The target, a bacterial transcriptional regulator of the MarR family: MSYSLEQRRVYLDMIDQVGQRWLHLFRGDPEMYSAAYWDLLTSLWRAGQPMRKTDALAAMHGIRSAHTAGKYVDAAISRGLILEEDNPRDARSKVLRLAPQTQERLDAFFEEAVGDLVDAARRVEAHQD

The starting binder, a nanobody of 124 residues: QVQLQESGGGLVQAGGSLRLSCAASEHTGRLIAAGWFRQAPGKEREFVAAIIVVIGDTYYADSVKGRFTISRDNAKRTQYLQMSSLKPEDTAVYYCAAVYSFFGFDLKGNYNYWGQGTQVTVSS

A model of the two together, with the target as the first chain:
């Protein structure tokens, strides 16, 4: 049995809600409304530990050059969103991590996003009635 | 599919005002953001203004801050650009744009739907 049009609309409403929560995180800073920052920040969050700078640059899939990706990283550092440190295993390379406040904000964001998913699942199941 | 249709362009003297409108066809999705862009001959298309409909915030390019105002009438599915204190440098084709998807969205560049443009010419 396939899902009804109404159940598919419930799913899309959940996706829109999660997107709206992301927009609220960066309210007042429209430069951050870019897929590059979604890719960068969620990759660092998913890693859960410092990430090599080269890997973080590559995570921004819509950015064609390392130089341009570096500008996004520099902007995130200057905004206090992420930190750059010397790699303790290789002093000639850098690692990136989320700043503590950014980590806390993203933890909360994903907790709320999971809540949106659970609510949507309950609504899909109830619509079967 | 959303169809966007600009109107209100024309010839205006420097210092004058003009109001652009952009009407959208019916769409079942939720409008995330509405924007205005412009392109002068021989130049790249540039961001002018946007409204993030879901949160209500507005944003402007530095070159138009204080002179241009974006607004939206959701019931009419119409967005507006009120332009004041117009300068010859504002001469361009103006495009309205809309995005109905969060993913892949860049406020100053990547919108899902675009109008065909309306010419604004500011004479000295």
């Amino acid at each position: 049995m396939s899902y009804s049009l109404e159940q598919r609309r419930v799913y899309l409403d959940m996706i829109d809600q999660v997107g709206q929560r992301w927009l609220h995180l960066f309210r007042g800073d429209p430069e951050m409304y870019s897929a590059a920052y979604w890719d960068l920040l969620t990759s660092l969050w998913r890693a859960g530990q410092p990430m090599r700078k080269t890997d973080a640059l590559a995570a921004m899939h819509g950015i064609r050059s390392a130089h341009t990706a570096g500008k996004y990283v520099d902007a995130a550092i200057s905004r206090g969103l992420i930190l750059e440190e010397d790699n303790p295993r290789d002093a000639r390379s850098k690692v990136l991590r989320l700043a503590p406040q950014t980590q806390e904000r993203l933890d909360a964001f994903f907790e709320e996003a999971v809540g949106d998913l659970v609510d949507a699942a309950r609504r899909v199941e109830a619509h079967q009635d | 599919q959303v169809q966007l249709q600009e109107s209100g362009g024309g010839l205006v003297q420097a210092g004058g005002s003009l109001r652009l409108s952009c009407a959208a066809s019916e769409h079942t999705g939720r409008l995330i953001a509405a924007g205005w862009f412009r392109q002068a001959p021989g130049k790249e298309r540039e961001f002018v203004a946007a409204i993030i409909v879901v949160i209500g915030d507005t944003y402007y390019a530095d070159s138009v801050k204080g002179r241009f105002t974006i607004s939206r009438d959701n019931a009419k599915r119409t967005q507006y650009l009120q332009m004041s204190s117009l300068k010859p440098e504002d001469t361009a084709v103006y495009y309205c744009a809309a995005v109905y998807s969060f993913f892949g969205f860049d406020l100053k560049g990547n919108y899902n739907y675009w109008g065909q443009g309306t010419q604004v010419t500011v004479s000295s």

The site combines a helical surface, including target I15, G19, W22, L23 and W38, with a loop around target R27 to S34. The binder meets it mainly through CDR2 and CDR3. Residues are numbered sequentially along each chain, not by an antibody scheme. All structures and changes in binding described here are computed, not measured.

The first variant combines R to S at position 30 and L to N at position 31, in CDR1, with L to I at position 107, in CDR3. Binder R30 rests on target D16, binder L31 has no steady contact, and binder L107 lies against target P30 and Y33, pairing backbones with the latter. The model says these mutations weaken the interface. No reliable pose emerges, and the loss cannot be assigned to any one of them.

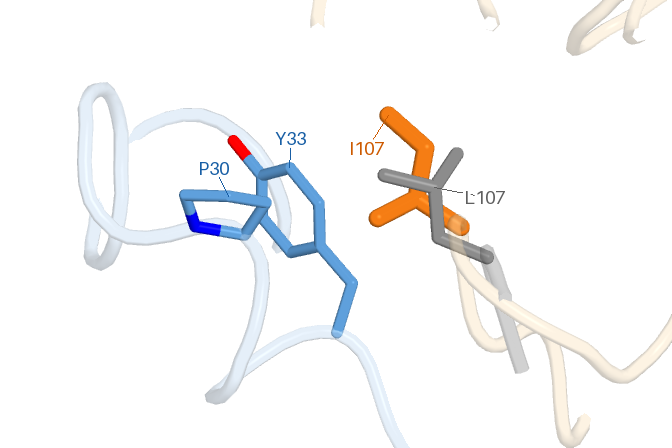
L to I at position 107, overlaid on the earlier pose near target P30 and Y33, with the old side chain gray, the new one orange and the target blue. In every panel, a dashed line is a polar contact in that particular model; the discussion ignores those that don't recur across predictions.

Next comes F to N at position 105, where the CDR3 ring only grazes target L23, Y33, S34 and A35. In silico, affinity falls far below that of the starting design. The binder can no longer be placed with confidence. Such light contacts hardly explain the loss; perhaps the ring supports the shape of CDR3 in a way a small polar amide cannot.

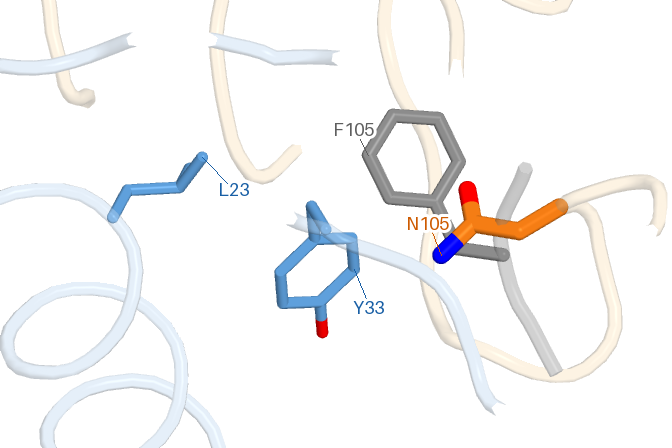
F to N at position 105, beside target L23 and Y33.

Another variant joins V to Q at position 54, Y to L at position 59 and D to Y at position 106. Binder V54 touches target Q20, binder Y59 hydrogen-bonds to the target G28 backbone and covers P30 and Y33, and binder D106 hydrogen-bonds to target S34 and A35. This binder is predicted to stick far worse than the starting design. It has no dependable pose; replacing a compact hydrogen-bond acceptor with a bulky ring at 106 is one possible cause.

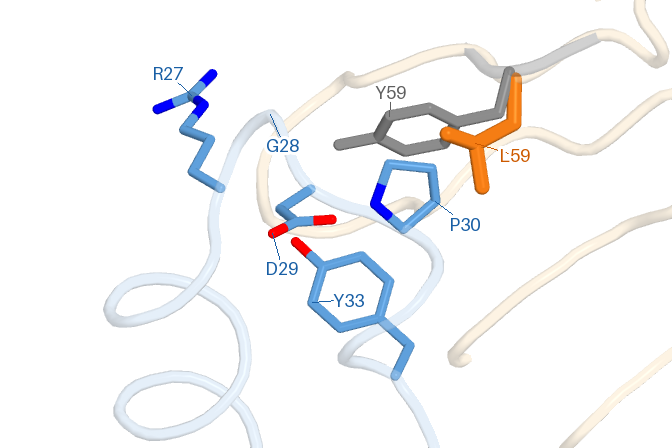
Y to L at position 59, overlaid on the earlier pose near target G28, P30 and Y33.

Y to A at position 59 is then paired with F to E at position 102. The tyrosine lies on the target loop, while the phenylalanine nestles among target G19, W22, L23 and W38. The model says the pair greatly weakens the interface. No convincing complex forms. Burying a carboxylate in that nonpolar hollow would probably be costly, though the two effects are not separated.

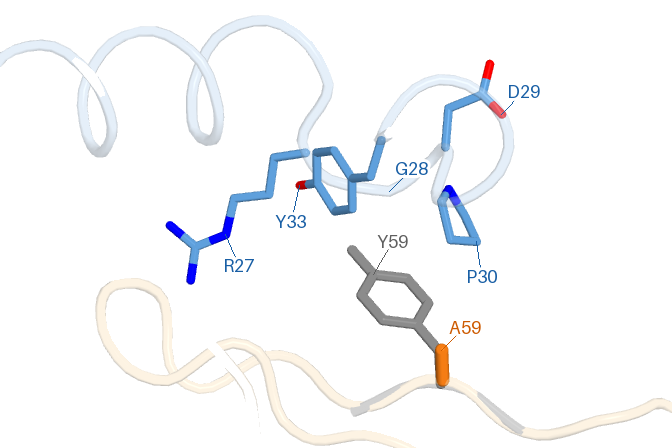
Y to A at position 59, overlaid on the earlier pose near target G28, P30 and Y33.

Y to R at position 59, on its own, replaces the ring that covers target G28, P30 and Y33. Computed affinity declines steeply relative to the starting design. The pose is unresolved, but a long, charged side chain plausibly suits this proline and aromatic surface poorly, especially with target R27 nearby.

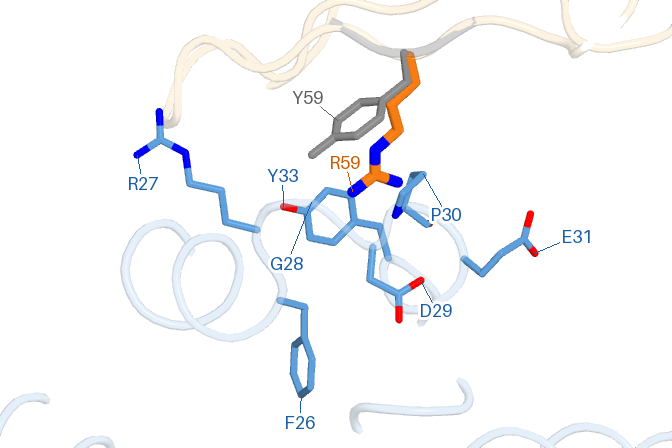
Y to R at position 59, overlaid on the earlier pose near target R27, P30 and Y33.

F to A at position 103 trims a CDR3 ring that leans on target I15. The resulting binder is expected to hold far less well than the starting design. It finds no well-defined placement, suggesting that a methyl group is too small to maintain packing against the helix or within CDR3.

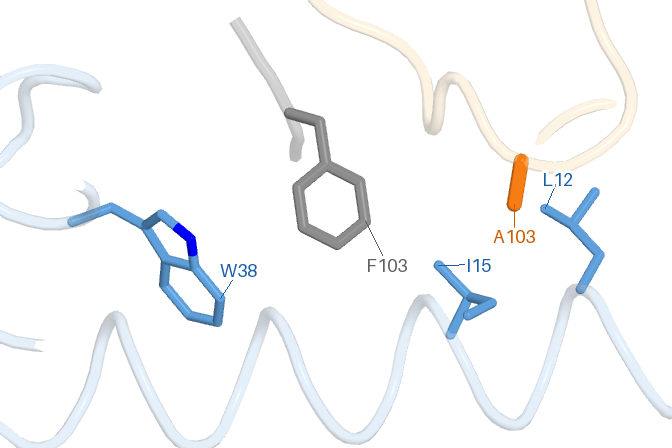
F to A at position 103, overlaid on the earlier pose near target L12, I15 and W38.

F to I at position 105 comes with L to R at position 107. The old ring brushes target L23 and Y33 to A35, and the leucine sits on target P30 and Y33. According to the model, the interface weakens, so the starting design still stands. There is no trustworthy pose to inspect; losing the ring or putting charge on a nonpolar patch could each contribute.

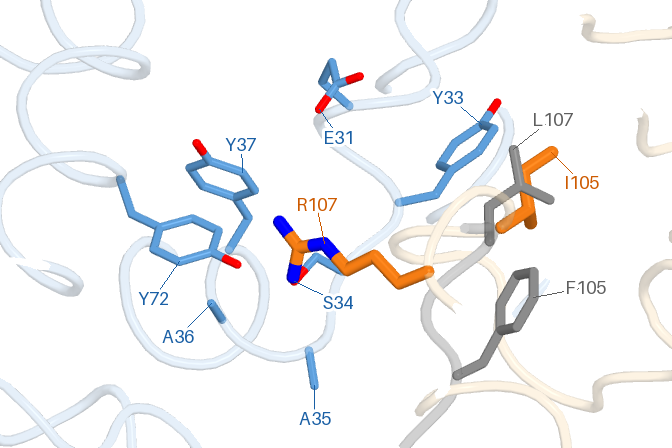
F to I at position 105 and L to R at position 107, overlaid on the earlier pose near target E31, Y33, S34 and A35.

R to K at position 30 accompanies I to L at position 55. Binder R30 touches target D16, while binder I55, in CDR2, meets target H24 and makes a backbone hydrogen bond to R27. In silico, affinity improves, and this becomes the best design so far. Binder K30 has no steady partner, but L55 keeps the old contacts and adds packing against target L23 and R27. Leucine, branching farther from the backbone, may fit this surface better.

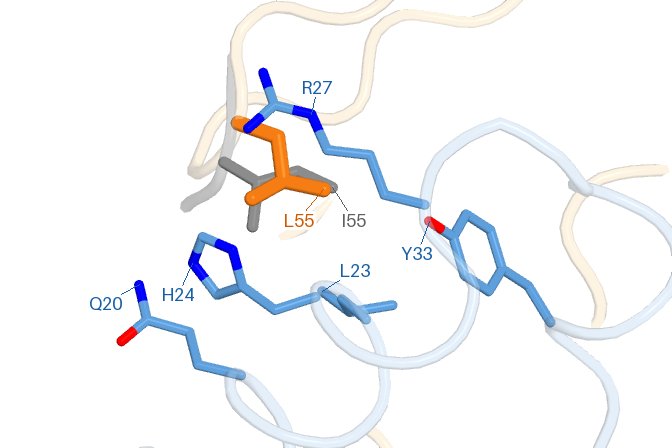
I to L at position 55, among target L23, H24 and R27.

On that background, I to V at position 52 is combined with K to Y at position 108. Binder I52 presses on target Y33, and binder K108 forms a salt bridge with target E31. The variant is predicted to stick about as well as the best design so far and is not kept. Binder Y108 reaches target P30 and binder F105 settles on target Y33, but V52 makes only glancing contact, and binder Y59 and L107 lose their hydrogen bonds to the loop. Gains and losses appear to cancel.

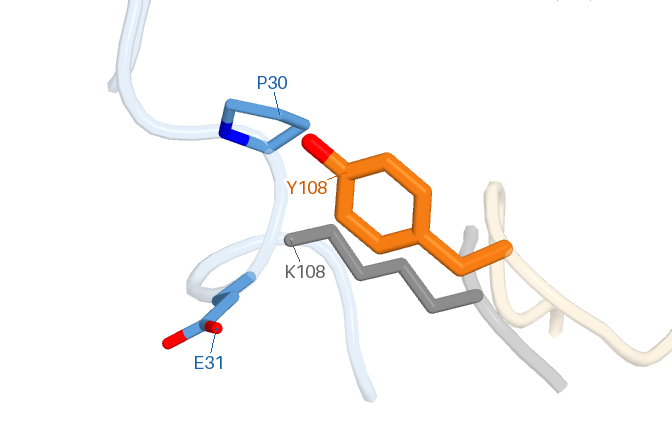
K to Y at position 108, beside target P30 and E31.

I to V at position 52 returns, now with Y to V at position 59 and N to D at position 112. Binder I52 and Y59 both touch target Y33, the latter also engaging G28 and P30; binder N112 has no steady contact. The model says the interface strengthens, and all three mutations are carried forward. Binder V52 holds target Y33, and binder V59 retains target P30. Binder D57 takes over the hydrogen bond to target G28, while binder V54 and L55 reach target H24 and Y33 respectively, although the salt bridges to target R27 and E31 disappear. Smaller side chains may let CDR2 settle more snugly, but no single mutation can be credited.

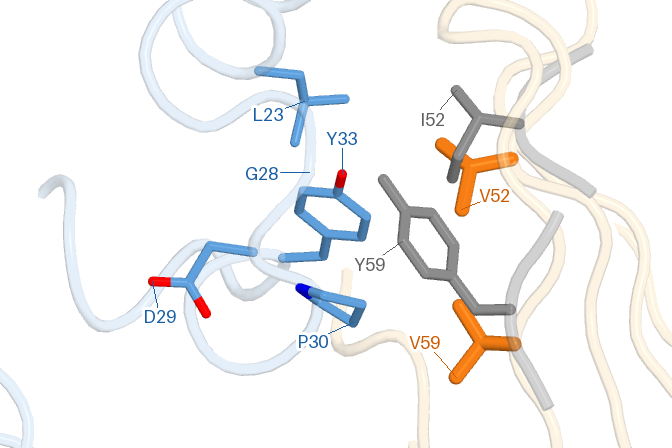
Y to V at position 59 and I to V at position 52, near target G28, P30 and Y33.

The next variant makes the same swap twice, L to I at positions 55 and 107. Binder L55 spans target L23, H24, R27 and Y33, and binder L107 also lies on Y33. Computed affinity declines relative to the best design so far. Both isoleucines keep those contacts, yet binder V54 loses its hydrogen bond to target H24, and binder F102 loses touch with target A35. Branching next to the backbone may subtly distort the loops.

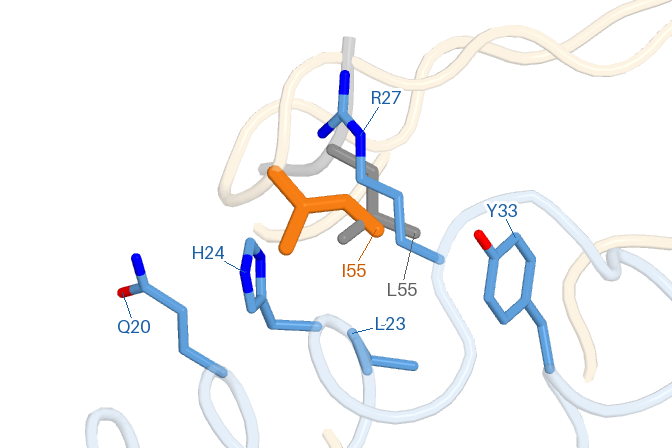
L to I at position 55, among target L23, H24, R27 and Y33.

V to Y at position 59 is coupled with F to V at position 102. The valine touches target P30, and the ring contacts target G19, W22, L23, A35 and W38. This binder is predicted to stick far worse than the best design so far. The pose shifts: binder Y59 regains its original contacts, but V102 reaches only target G19 and L23. An underfilled hollow is the likely main cause, though reversing position 59 may add to it.

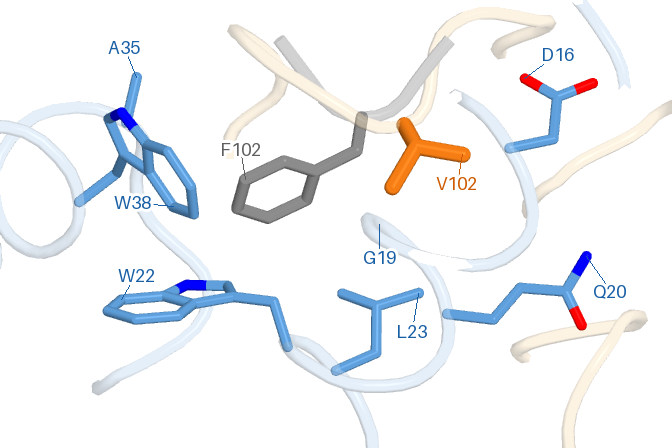
F to V at position 102, facing target G19, W22, L23 and W38.

V to W at position 52, F to M at position 102 and F to Y at position 103 are made together. The old residues touch, respectively, target Y33, the hollow beside W22, and I15 with W38. The model reports a much weaker interface. It offers no firm pose, leaving crowding at 52, a lost ring at 102 and a buried hydroxyl at 103 as possible reasons.

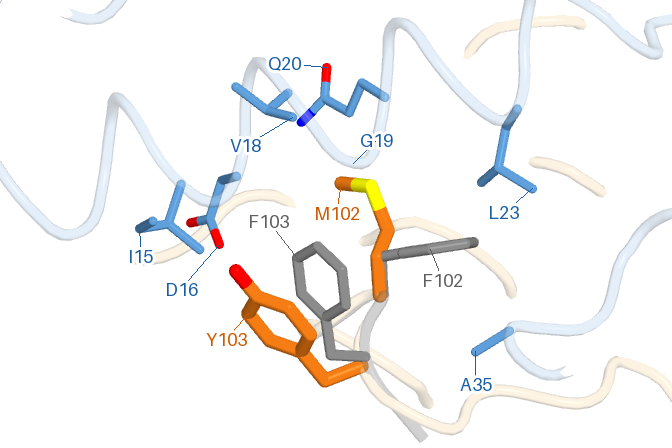
F to M at position 102 and F to Y at position 103, overlaid on the earlier pose near target I15, G19 and L23.

N to G at position 110 removes a CDR3 side chain with no lasting target contact. In silico, affinity improves over the best design so far, and the mutation is kept. The glycine makes no steady contact either. Binder D106 gains a hydrogen bond to target S34, while binder D57 and F103 let go of target G28 and I15 respectively. These contacts do not clearly explain the gain; glycine may permit a more relaxed turn.

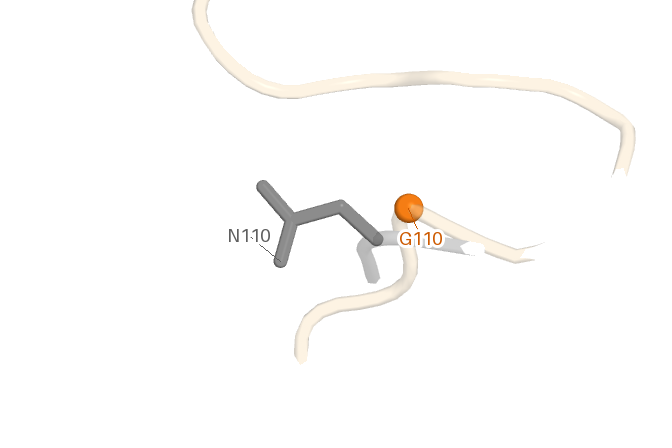
N to G at position 110, with no target residue close enough to be drawn.

F to Y at position 102 adds a hydroxyl to the ring lodged among target G19, W22, L23, A35 and W38. The binder bearing it is expected to stick far worse than the best design so far. No credible pose remains, suggesting that the hollow lacks either room or a hydrogen-bond partner for the hydroxyl.

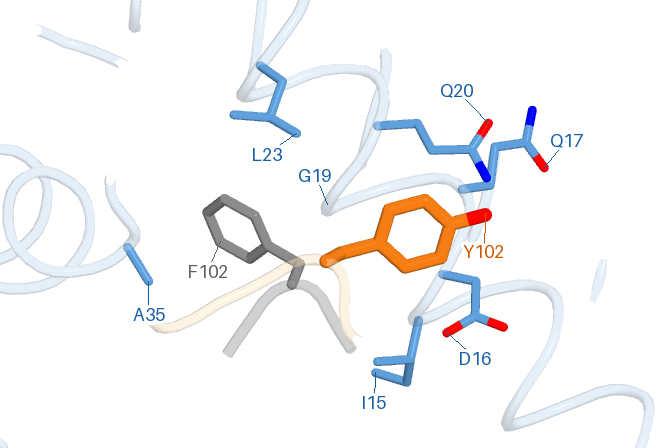
F to Y at position 102, overlaid on the earlier pose near target G19, L23 and A35.

The best design overall carries K30, V52, L55, V59, G110 and D112. It is predicted to bind far better than the start, with moderate confidence in its modelled interface. Its sequence is: QVQLQESGGGLVQAGGSLRLSCAASEHTGKLIAAGWFRQAPGKEREFVAAIVVVLGDTVYADSVKGRFTISRDNAKRTQYLQMSSLKPEDTAVYYCAAVYSFFGFDLKGGYDYWGQGTQVTVSS

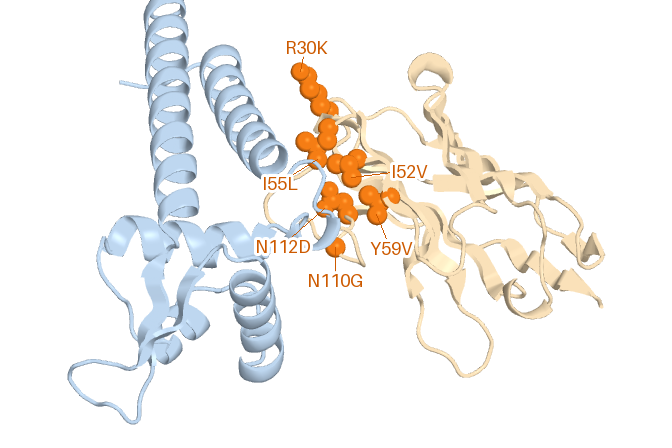
The final complex, with the target pale blue, the binder pale orange and the side chains that differ from the start as orange spheres.

The predictions favor a largely nonpolar grip on this target. In CDR3, that means phenylalanine at 102 in the helical hollow, at 103 against target W38, and at 105 beside target L23 and Y33. Binder D106 supplies hydrogen bonds to target S34 and Y72, and binder L107 covers target P30 and Y33. In CDR2, they favor leucine at 55 and, as part of a combination, compact valines at 52 and 59; away from the contacts, they favor glycine at 110. They argue against a polar or smaller side chain at 102, removing the rings at 103 or 105, arginine at 59, and exchanging both interface leucines for isoleucine.